The target was an archaeal cupin, with the sequence: MEGLEVIEVKAKRRWEVVFRDGDCWQLGIYVPENESIDDIKVLERHDCPEMFYLIKGRVVLVLSSGDGLEEVEMREGRIYIVDCWHNAYRPGGSPGIALVVERPSVKTEYRPLSEFKR

The starting antibody Fv, numbered sequentially along each chain, was: VH: EVQLVQSGAEVKKPGASVKVSCKASGYDISQHITHWVRQAPGQGLEWIGGIFLIAGETKYRQKFQGRVTMTADTSTSTVYMELSSLRSEDTAVYYCARNNGVSASKRGPNAFDVWGQGTLVTVSS VL: DVQVTQSPSSLSASVGDRVTITCRSSQSDEEGNSFEKLSWYLHKPGKAPQLLIYEALLRFSGVPDRFSGSGSGTDFTLTISSLQPEDFATYYCMQSGEDPATFGQGTKVEIK

The two are predicted to dock like this:
Amino acid sequence: MEGLEVIEVKAKRRWEVVFRDGDCWQLGIYVPENESIDDIKVLERHDCPEMFYLIKGRVVLVLSSGDGLEEVEMREGRIYIVDCWHNAYRPGGSPGIALVVERPSVKTEYRPLSEFKR
Amino acid sequence: EVQLVQSGAEVKKPGASVKVSCKASGYDISQHITHWVRQAPGQGLEWIGGIFLIAGETKYRQKFQGRVTMTADTSTSTVYMELSSLRSEDTAVYYCARNNGVSASKRGPNAFDVWGQGTLVTVSS
Amino acid sequence: DVQVTQSPSSLSASVGDRVTITCRSSQSDEEGNSFEKLSWYLHKPGKAPQLLIYEALLRFSGVPDRFSGSGSGTDFTLTISSLQPEDFATYYCMQSGEDPATFGQGTKVEIK
């Protein structure tokens, strides 16, 4: 249909961009590789906010405003707008798939997770 | 200005090792994956591996596993690749390259945006 | 390992010609490197490779408008709309959607 694009969520990779509107915004399908907070080596921060929405299973967001860590298990039907240090994991390797909306070109900074535990 | 400057050409005998350096300027080497790519005479480009310092991670193509070691010195902003048990087929130009994004991150392009000038390693008896 | 195959392996062209190079990934359409993990490079003898296109479609900063990328899934194309003297080189695609990153075998663009 003209003006309609339908995209099947396959979740075959840890990260896949499934749609992009030029330089404006893009949709990604995200399956975290980390299976616990112990697997997380870094947090990342972008120069703009991004949206996470749980499609299926379990995903835990690991967040920091710069001081301390917070783990937020995502719930279906909730939109998470993230504009802080973050990463994610799938508890115990359980299935977990999130939709991400973001700008296609973002600047990213990384810091060791240990810097946020102090 | 972002730059990668590599060490000079090397001539080695089979069985020896070589350590190629890649000095970065204009950016923080811990924030990017540094990759190594080679091109043997008359051949295409071949990825060897990469190092992501801030995460403490290295990945090597299986073909090189056990023969390659990638390290870095942040105080000198230098990444190293050491290849051991050299054979004649290891004769190639070796490049370091910076990742524009991080493969461990869910975001960013995974392309090699800045390259060193290349280091010719010749393995001959 | 995901294999990428370029076509053609070489071509002869004149200044001003439109040149098209294709890159095909061995992964199925549903697991292809759509958008995010396919890049194109220009390589001249004695020089470092140069990034032209990343995420299949995006022109890298400073790359002339005559270079464009297209495609999705397993089939990708680099197009040079009007070949210039400085464009005679070998071109590579690279997939980085699956470890290890792999390059196509290269396409040598020569003066006719």
């Amino acid at each position: 249909m003209e003006g309609l694009e339908v995209i099947e969520v396959k979740a075959k990779r840890r990260w896949e961009v499934v749609f992009r509107d030029g330089d404006c915004w893009q949709l990604g399908i995200y399956v975290p590789e980390n299976e616990s907070i112990d697997d997380i080596k870094v947090l990342e921060r972008h120069d703009c906010p991004e949206m996470f929405y749980l499609i299926k299973g379990r995903v835990v967001l690991v967040l920091s405003s710069g001081d301390g860590l917070e783990e937020v298990e995502m719930r279906e039907g909730r939109i998470y707008i993230v504009d802080c240090w973050h990463n994610a994991y799938r508890p115990g390797g359980s299935p977990g798939i999130a939709l991400v909306v973001e700008r296609p070109s973002v600047k990213t900074e990384y810091r060791p997770l240990s810097e946020f535990k102090r | 200005e972002v730059q990668l400057v590599q060490s000079g050409a090397e001539v080695k005998k089979p069985g020896a090792s070589v350590k190629v350096s890649c000095k970065a300027s204009g950016y923080d080497i811990s924030q990017h994956i540094t990759h190594w790519v080679r091109q043997a005479p008359g051949q295409g480009l071949e990825w060897i591996g990469g190092i992501f310092l801030i995460a403490g991670e290295t990945k090597y193509r299986q073909k090189f596993q056990g023969r390659v070691t990638m390290t870095a010195d942040t105080s000198t902003s230098t990444v190293y690749m050491e290849l051991s048990s050299l054979r004649s087929e290891d004769t190639a130009v070796y490049y370091c390259a910076r990742n524009n994004g991080v493969s461990a991150s869910k975001r960013g392009p995974n392309a090699f945006d800045v390259w060193g000038q290349g280091t010719l390693v010749t393995v001959s008896s | 390992d995901v294999q990428v195959t370029q076509s053609p392996s070489s071509l002869s062209a004149s200044v001003g010609d439109r040149v098209t190079i294709t890159c095909r990934s061995s992964q199925s359409d549903e697991e292809g490197n759509s958008f995010e993990k396919l890049s194109w490079y220009l390589h001249k003898p004695g020089k470092a490779p140069q990034l032209l296109i990343y995420e299949a479609l995006l022109r890298f900063s400073g790359v002339p408008d005559r270079f464009s990328g297209s495609g999705s899934g397993t089939d990708f194309t680099l197009t040079i709309s009007s070949l210039q003297p400085e464009d005679f080189a070998t071109y590579y695609c690279m997939q980085s959607g699956e470890d290890p990153a792999t390059f196509g075998q290269g396409t040598k663009v020569e003066i006719k």

All structures here were modeled, so every effect on binding is a prediction rather than a measurement.

The first step was VL Y54->R, at a framework position where the tyrosine only grazed target S105. Predicted binding was essentially unchanged, and the starting design remained the reference, the best design so far. The arginine formed a hydrogen bond to target S105, which may have gained little over bonding to water.

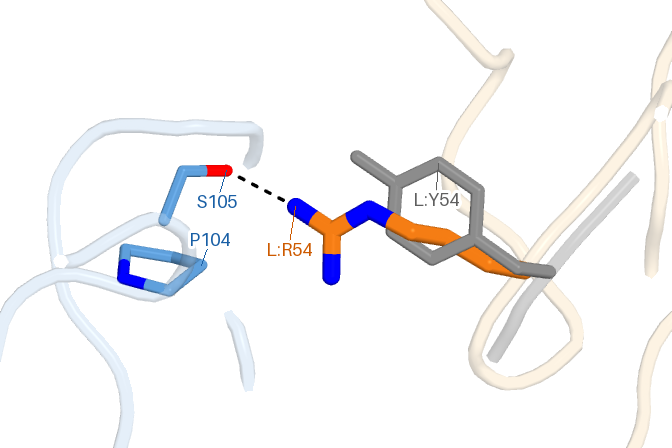
VL Y54->R is shown beside target P104 and S105, with the old side chain gray, the new one orange and target residues blue. Only one of the repeated predictions is pictured each time, with dashes for its possible hydrogen bonds; only those that persist from model to model count as bonds in the text.

The second step combined VL G32->D/E55->D. The CDR-L1 glycine had no lasting contact, while the CDR-L2 glutamate lay against target R20 in a salt bridge. Predicted affinity stayed about level, and neither substitution was kept. VL D55 preserved the bridge and added a backbone hydrogen bond to target R20, while VL D32 brushed target K10. Either length of acid appeared able to pair with the arginine.

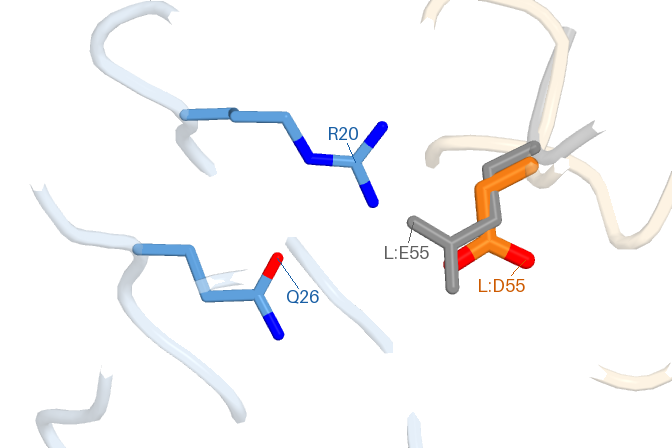
VL E55->D is shown with target R20 and Q26.

In VH F52->Y/R107->H, the CDR-H2 phenylalanine had rested on target Y110, and the CDR-H3 arginine had formed a salt bridge with target E102. Predicted affinity decreased sharply, and the pair was dropped. The complex could not be modeled with confidence. Histidine, shorter and mostly neutral, might have lost the bridge, but this step could not separate the two substitutions.

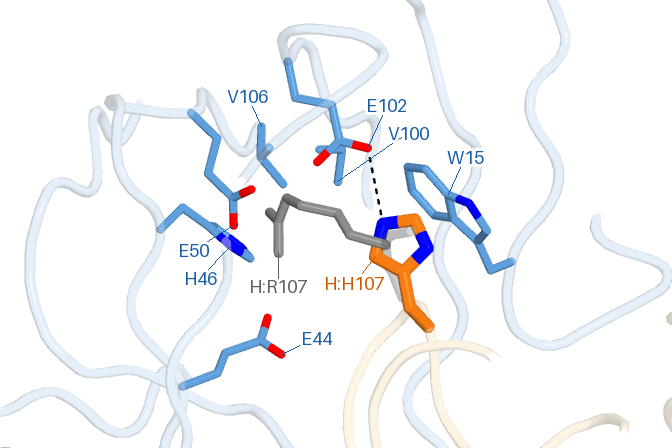
VH R107->H is shown among target W15, E50, V100 and E102.

The fourth step made VH F52->Y alone, adding a hydroxyl to the ring that met target Y110. This variant was predicted to bind far more weakly and was also discarded. Again no reliable binding geometry emerged, possibly because the site could not accommodate a polar group at the ring's tip. The tyrosine was sufficient to explain the preceding loss, leaving the histidine's effect unknown.

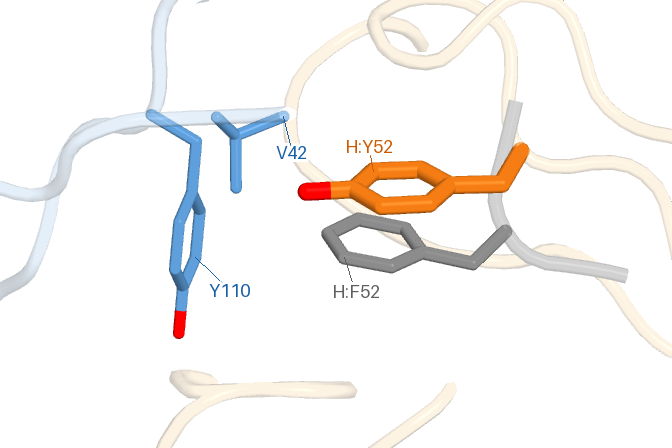
VH F52->Y is shown with target V42 and Y110.

Nearby in CDR-H2, VH I54->E replaced a side chain nestled against target V42, Y110, R111 and P112. The substitution was expected to hurt severely, and the isoleucine stayed. No dependable model of the new contacts was obtained. Placing a carboxylate on this largely nonpolar patch probably cost more in lost hydration than target R111 could repay.

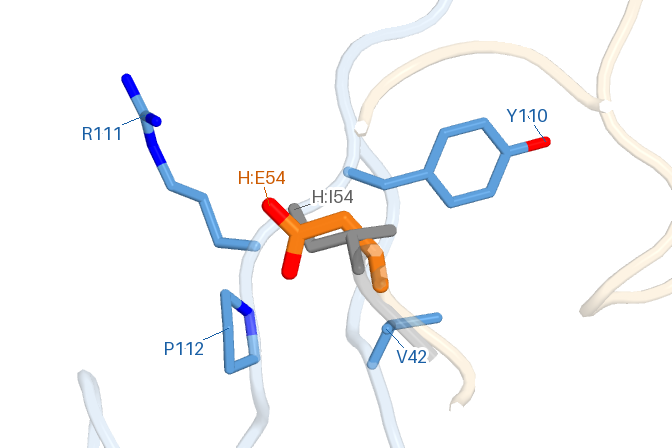
VH I54->E is shown against target V42, Y110, R111 and P112.

The sixth step, VH A104->S/S105->I, altered CDR-H3. Both original residues made backbone hydrogen bonds to target R14, and the serine also bonded to target E44. Predicted affinity increased, and this design became the reference. VH I105 packed against target V42, E44, N87 and Y110, with a backbone hydrogen bond to E44. Further backbone bonds linked VH S104 to target Y110 and VH S103 to target T108, while VH R107 reached the backbone of target R103 and P104. The isoleucine plausibly filled space that serine had left open and helped reseat the loop, although neither substitution was tested alone.

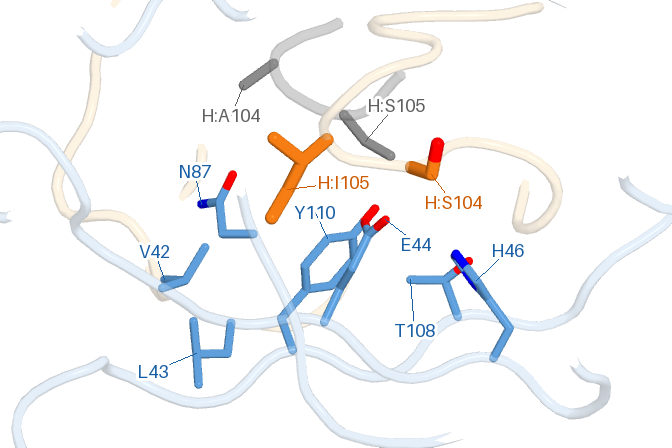
VH A104->S/S105->I is shown with target V42, E44, N87, T108 and Y110.

Next came VH I105->W/K106->L. It replaced that isoleucine and a lysine that lay along target W15, Y30 and V100 and formed salt bridges with target E50 and E102. Predicted binding was reduced, so the reference stood. The tryptophan made only a backbone hydrogen bond to target R14, the leucine met target N87, and the loop's bonds to target T108, R103 and P104 disappeared. Excess bulk, lost charge or both may have displaced the loop.

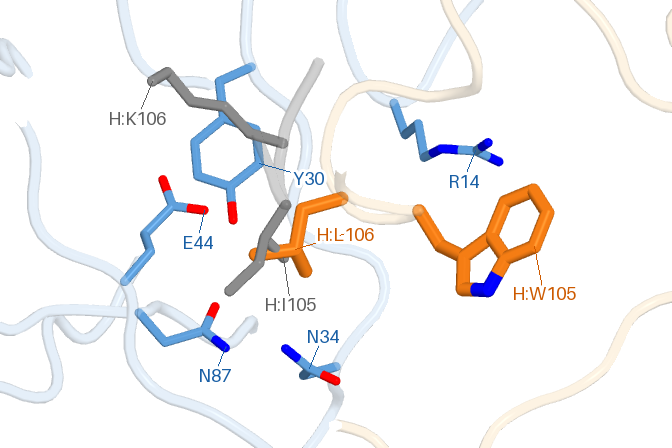
VH I105->W/K106->L is shown near target R14, Y30, E44 and N87, with the previous binder superimposed on the new pose.

VH R107->T changed a residue that touched target W15 and P104, paired with E102 and bonded to the backbone of R103 and P104. It was expected to reduce affinity and was not retained. Threonine kept only the contact with target W15, and VH S103 lost its bond to target T108, although VH I105 gained contact with target L43. The short, neutral side chain presumably could not reach the acid and backbone groups that arginine had spanned.

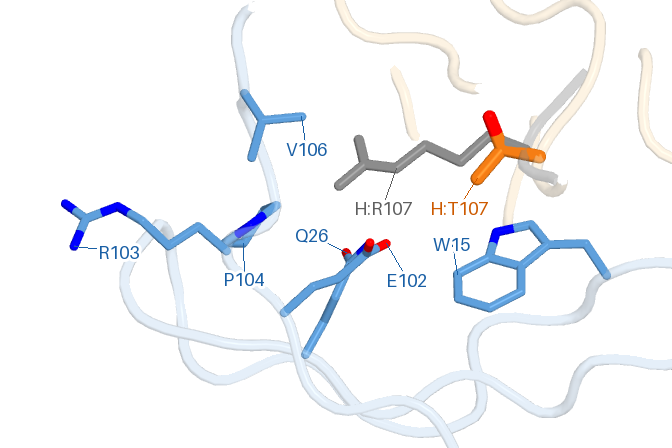
VH R107->T is shown with target W15, E102, R103 and P104.

The ninth step, VH A55->D, concerned a CDR-H2 alanine in light contact with target K41 and V42. Predicted affinity decreased, and alanine was kept. The aspartate lay against target K41 without forming a salt bridge. Elsewhere, VH Q31 gained packing with target E109 and VH I105 with target L43, but VH I54 lost contact with target R111. An unpaired charge beside the nonpolar patch may have outweighed the gains.

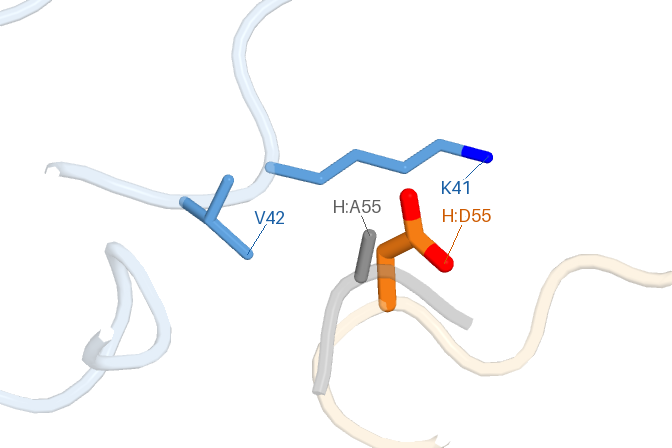
VH A55->D is shown beside target K41 and V42.

VL L58->R/G97->D placed charges at CDR-L2 and CDR-L3 positions that had made no persistent contact with the target. Predicted binding was improved, and both substitutions entered the reference. VL R58 formed a salt bridge with target D23, packed against P104 and hydrogen-bonded to S105 and the P104 backbone, despite approaching the like charge of target R20. VL D97 lay against target R13 in another salt bridge. Complementary charges on previously unused surface likely helped, but their separate contributions were unresolved.

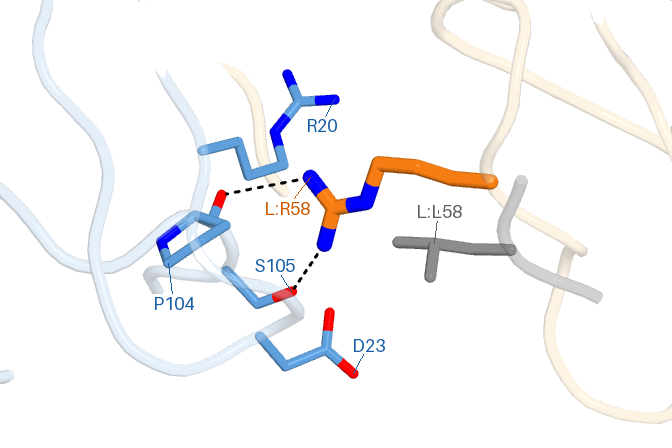
VL L58->R is shown with target R20, D23, P104 and S105.

VH S104->R enlarged a serine that, in this reference, only skimmed target E44, H46, T108 and Y110. The variant was predicted to bind more weakly and was set aside. The arginine nevertheless contacted target H46 and V106 and bridged to E50 and E102, while the backbone bond of VH S103 moved from target T108 to Y110. Those acids already had partners in VH K106 and R107, so another cation may have crowded the site.

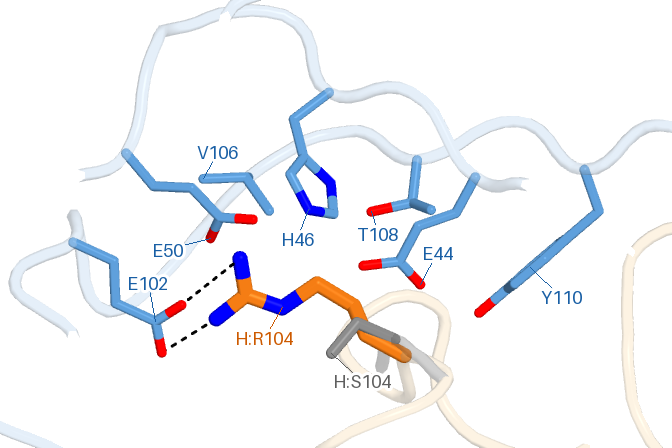
VH S104->R is shown among target H46, E50, E102 and V106.

The twelfth step was VH G101->Q, at a CDR-H3 glycine that lightly touched target V106. It was expected to enhance affinity and was carried into the new reference. The glutamine made only glancing contact with target V106, K107 and T108, too little to explain the gain. Replacing a flexible glycine might have steadied the loop.

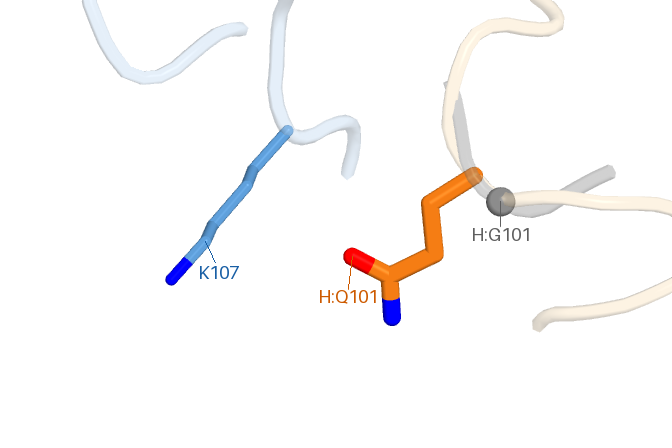
VH G101->Q is shown near target K107.

VH K106->L/VL E98->N then removed a charge from each chain. The lysine had bridged target E50 and E102 while lying on W15, Y30 and V100, whereas the CDR-L3 glutamate merely grazed target R13. Predicted binding was greatly reduced, and the pair was rejected. Leucine retained the aromatic contacts and a backbone bond to target R14, but lost the salt bridges and the contact with target V100. VH I105 no longer packed against target N87, and VL N98 had no stable partner. Either lost charge could have been responsible.

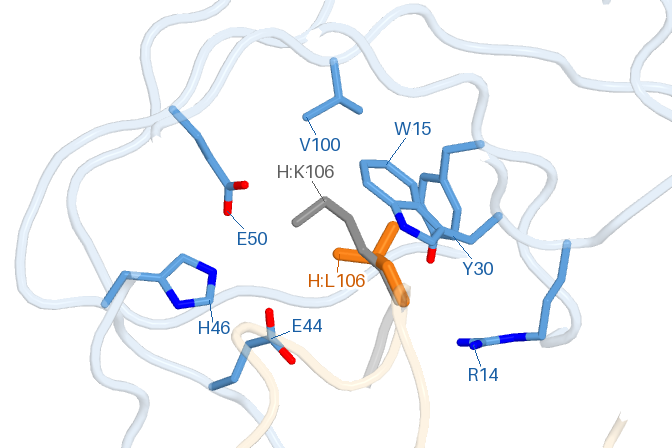
VH K106->L is shown with target R14, W15, Y30, E50 and V100.

The fourteenth step isolated VL E98->N, at the glutamate bordering target R13. Predicted affinity again decreased steeply, leaving the reference in place. The asparagine made no lasting contact, VH K106 lost target V100, and VH R107 lost its bonds to the backbone of target R103 and P104. New hydrogen bonds joined VH S104 to target E44 and VL G32 to target R13. The glutamate's faint contact did not explain so large an effect, though it had bridged to R13 in the starting design and its charge may have helped orient the Fv. The preceding loss therefore could not be assigned to the leucine.

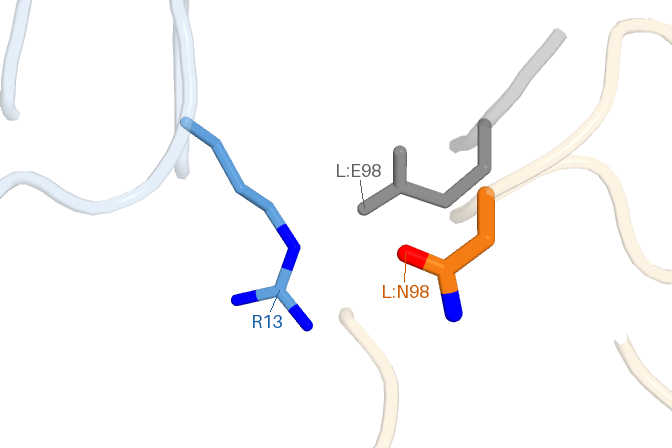
VL E98->N is shown beside target R13.

In VL E31->D/E98->N, the same substitution was paired with the shortening of a CDR-L1 glutamate that lay loosely against target K10 and K12. The combination was expected to hurt greatly and was not adopted. VL D31 brushed target K12, R13 and E16, VL G32 gained a backbone bond to target R13, and VL N98 remained unengaged. The shorter acid apparently could not make up for the missing charge.

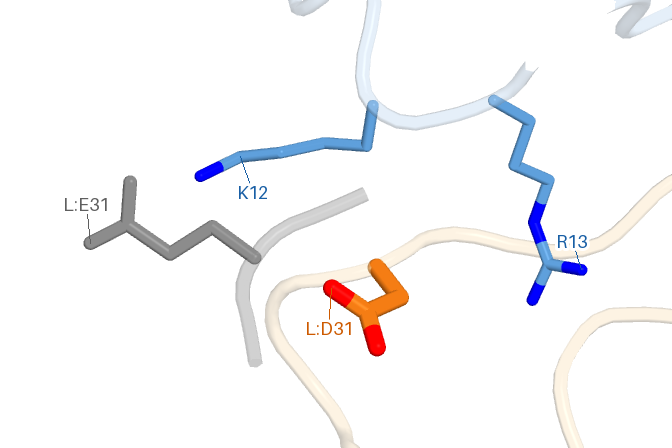
VL E31->D is shown near target K12 and R13, with the previous binder superimposed on the new pose.

The best design overall came from the twelfth step and carried VH G101->Q/A104->S/S105->I and VL L58->R/G97->D. It had a confidently modeled interface and was predicted to bind far more tightly than the starting Fv. Its sequence was: VH: EVQLVQSGAEVKKPGASVKVSCKASGYDISQHITHWVRQAPGQGLEWIGGIFLIAGETKYRQKFQGRVTMTADTSTSTVYMELSSLRSEDTAVYYCARNNQVSSIKRGPNAFDVWGQGTLVTVSS VL: DVQVTQSPSSLSASVGDRVTITCRSSQSDEEGNSFEKLSWYLHKPGKAPQLLIYEALRRFSGVPDRFSGSGSGTDFTLTISSLQPEDFATYYCMQSDEDPATFGQGTKVEIK

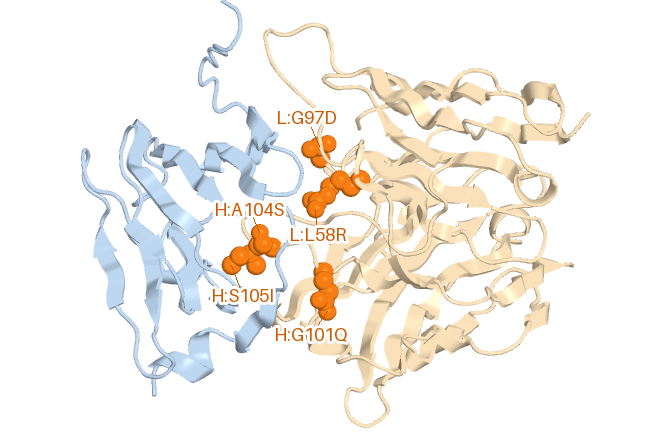
The whole final complex is shown with the target pale blue, the binder pale orange and side chains that differ from the start as orange spheres.

Taken together, the predictions favored nonpolar cover for the patch around target V42 and Y110. Phenylalanine at VH 52 and isoleucine at VH 54 supplied it, joined by isoleucine at VH 105, which arrived with serine at VH 104. They also favored long cations reaching past target W15 to E50 and E102: arginine at VH 107 and probably lysine at VH 106, which was never changed alone. Glutamine was preferred to glycine at VH 101.

On VL, the favored pattern was charge complementarity, with glutamate at 98 near target R13, an acid at 55 facing target R20, and arginine at 58 facing target D23. Aspartate at VL 97 accompanied that arginine, although its salt bridge was not evident in the final model. The changes to avoid were a hydroxyl on the VH 52 ring, acids at VH 54 or 55, arginine at VH 104, threonine at VH 107, the tryptophan and leucine pair at VH 105 and 106, and asparagine at VL 98.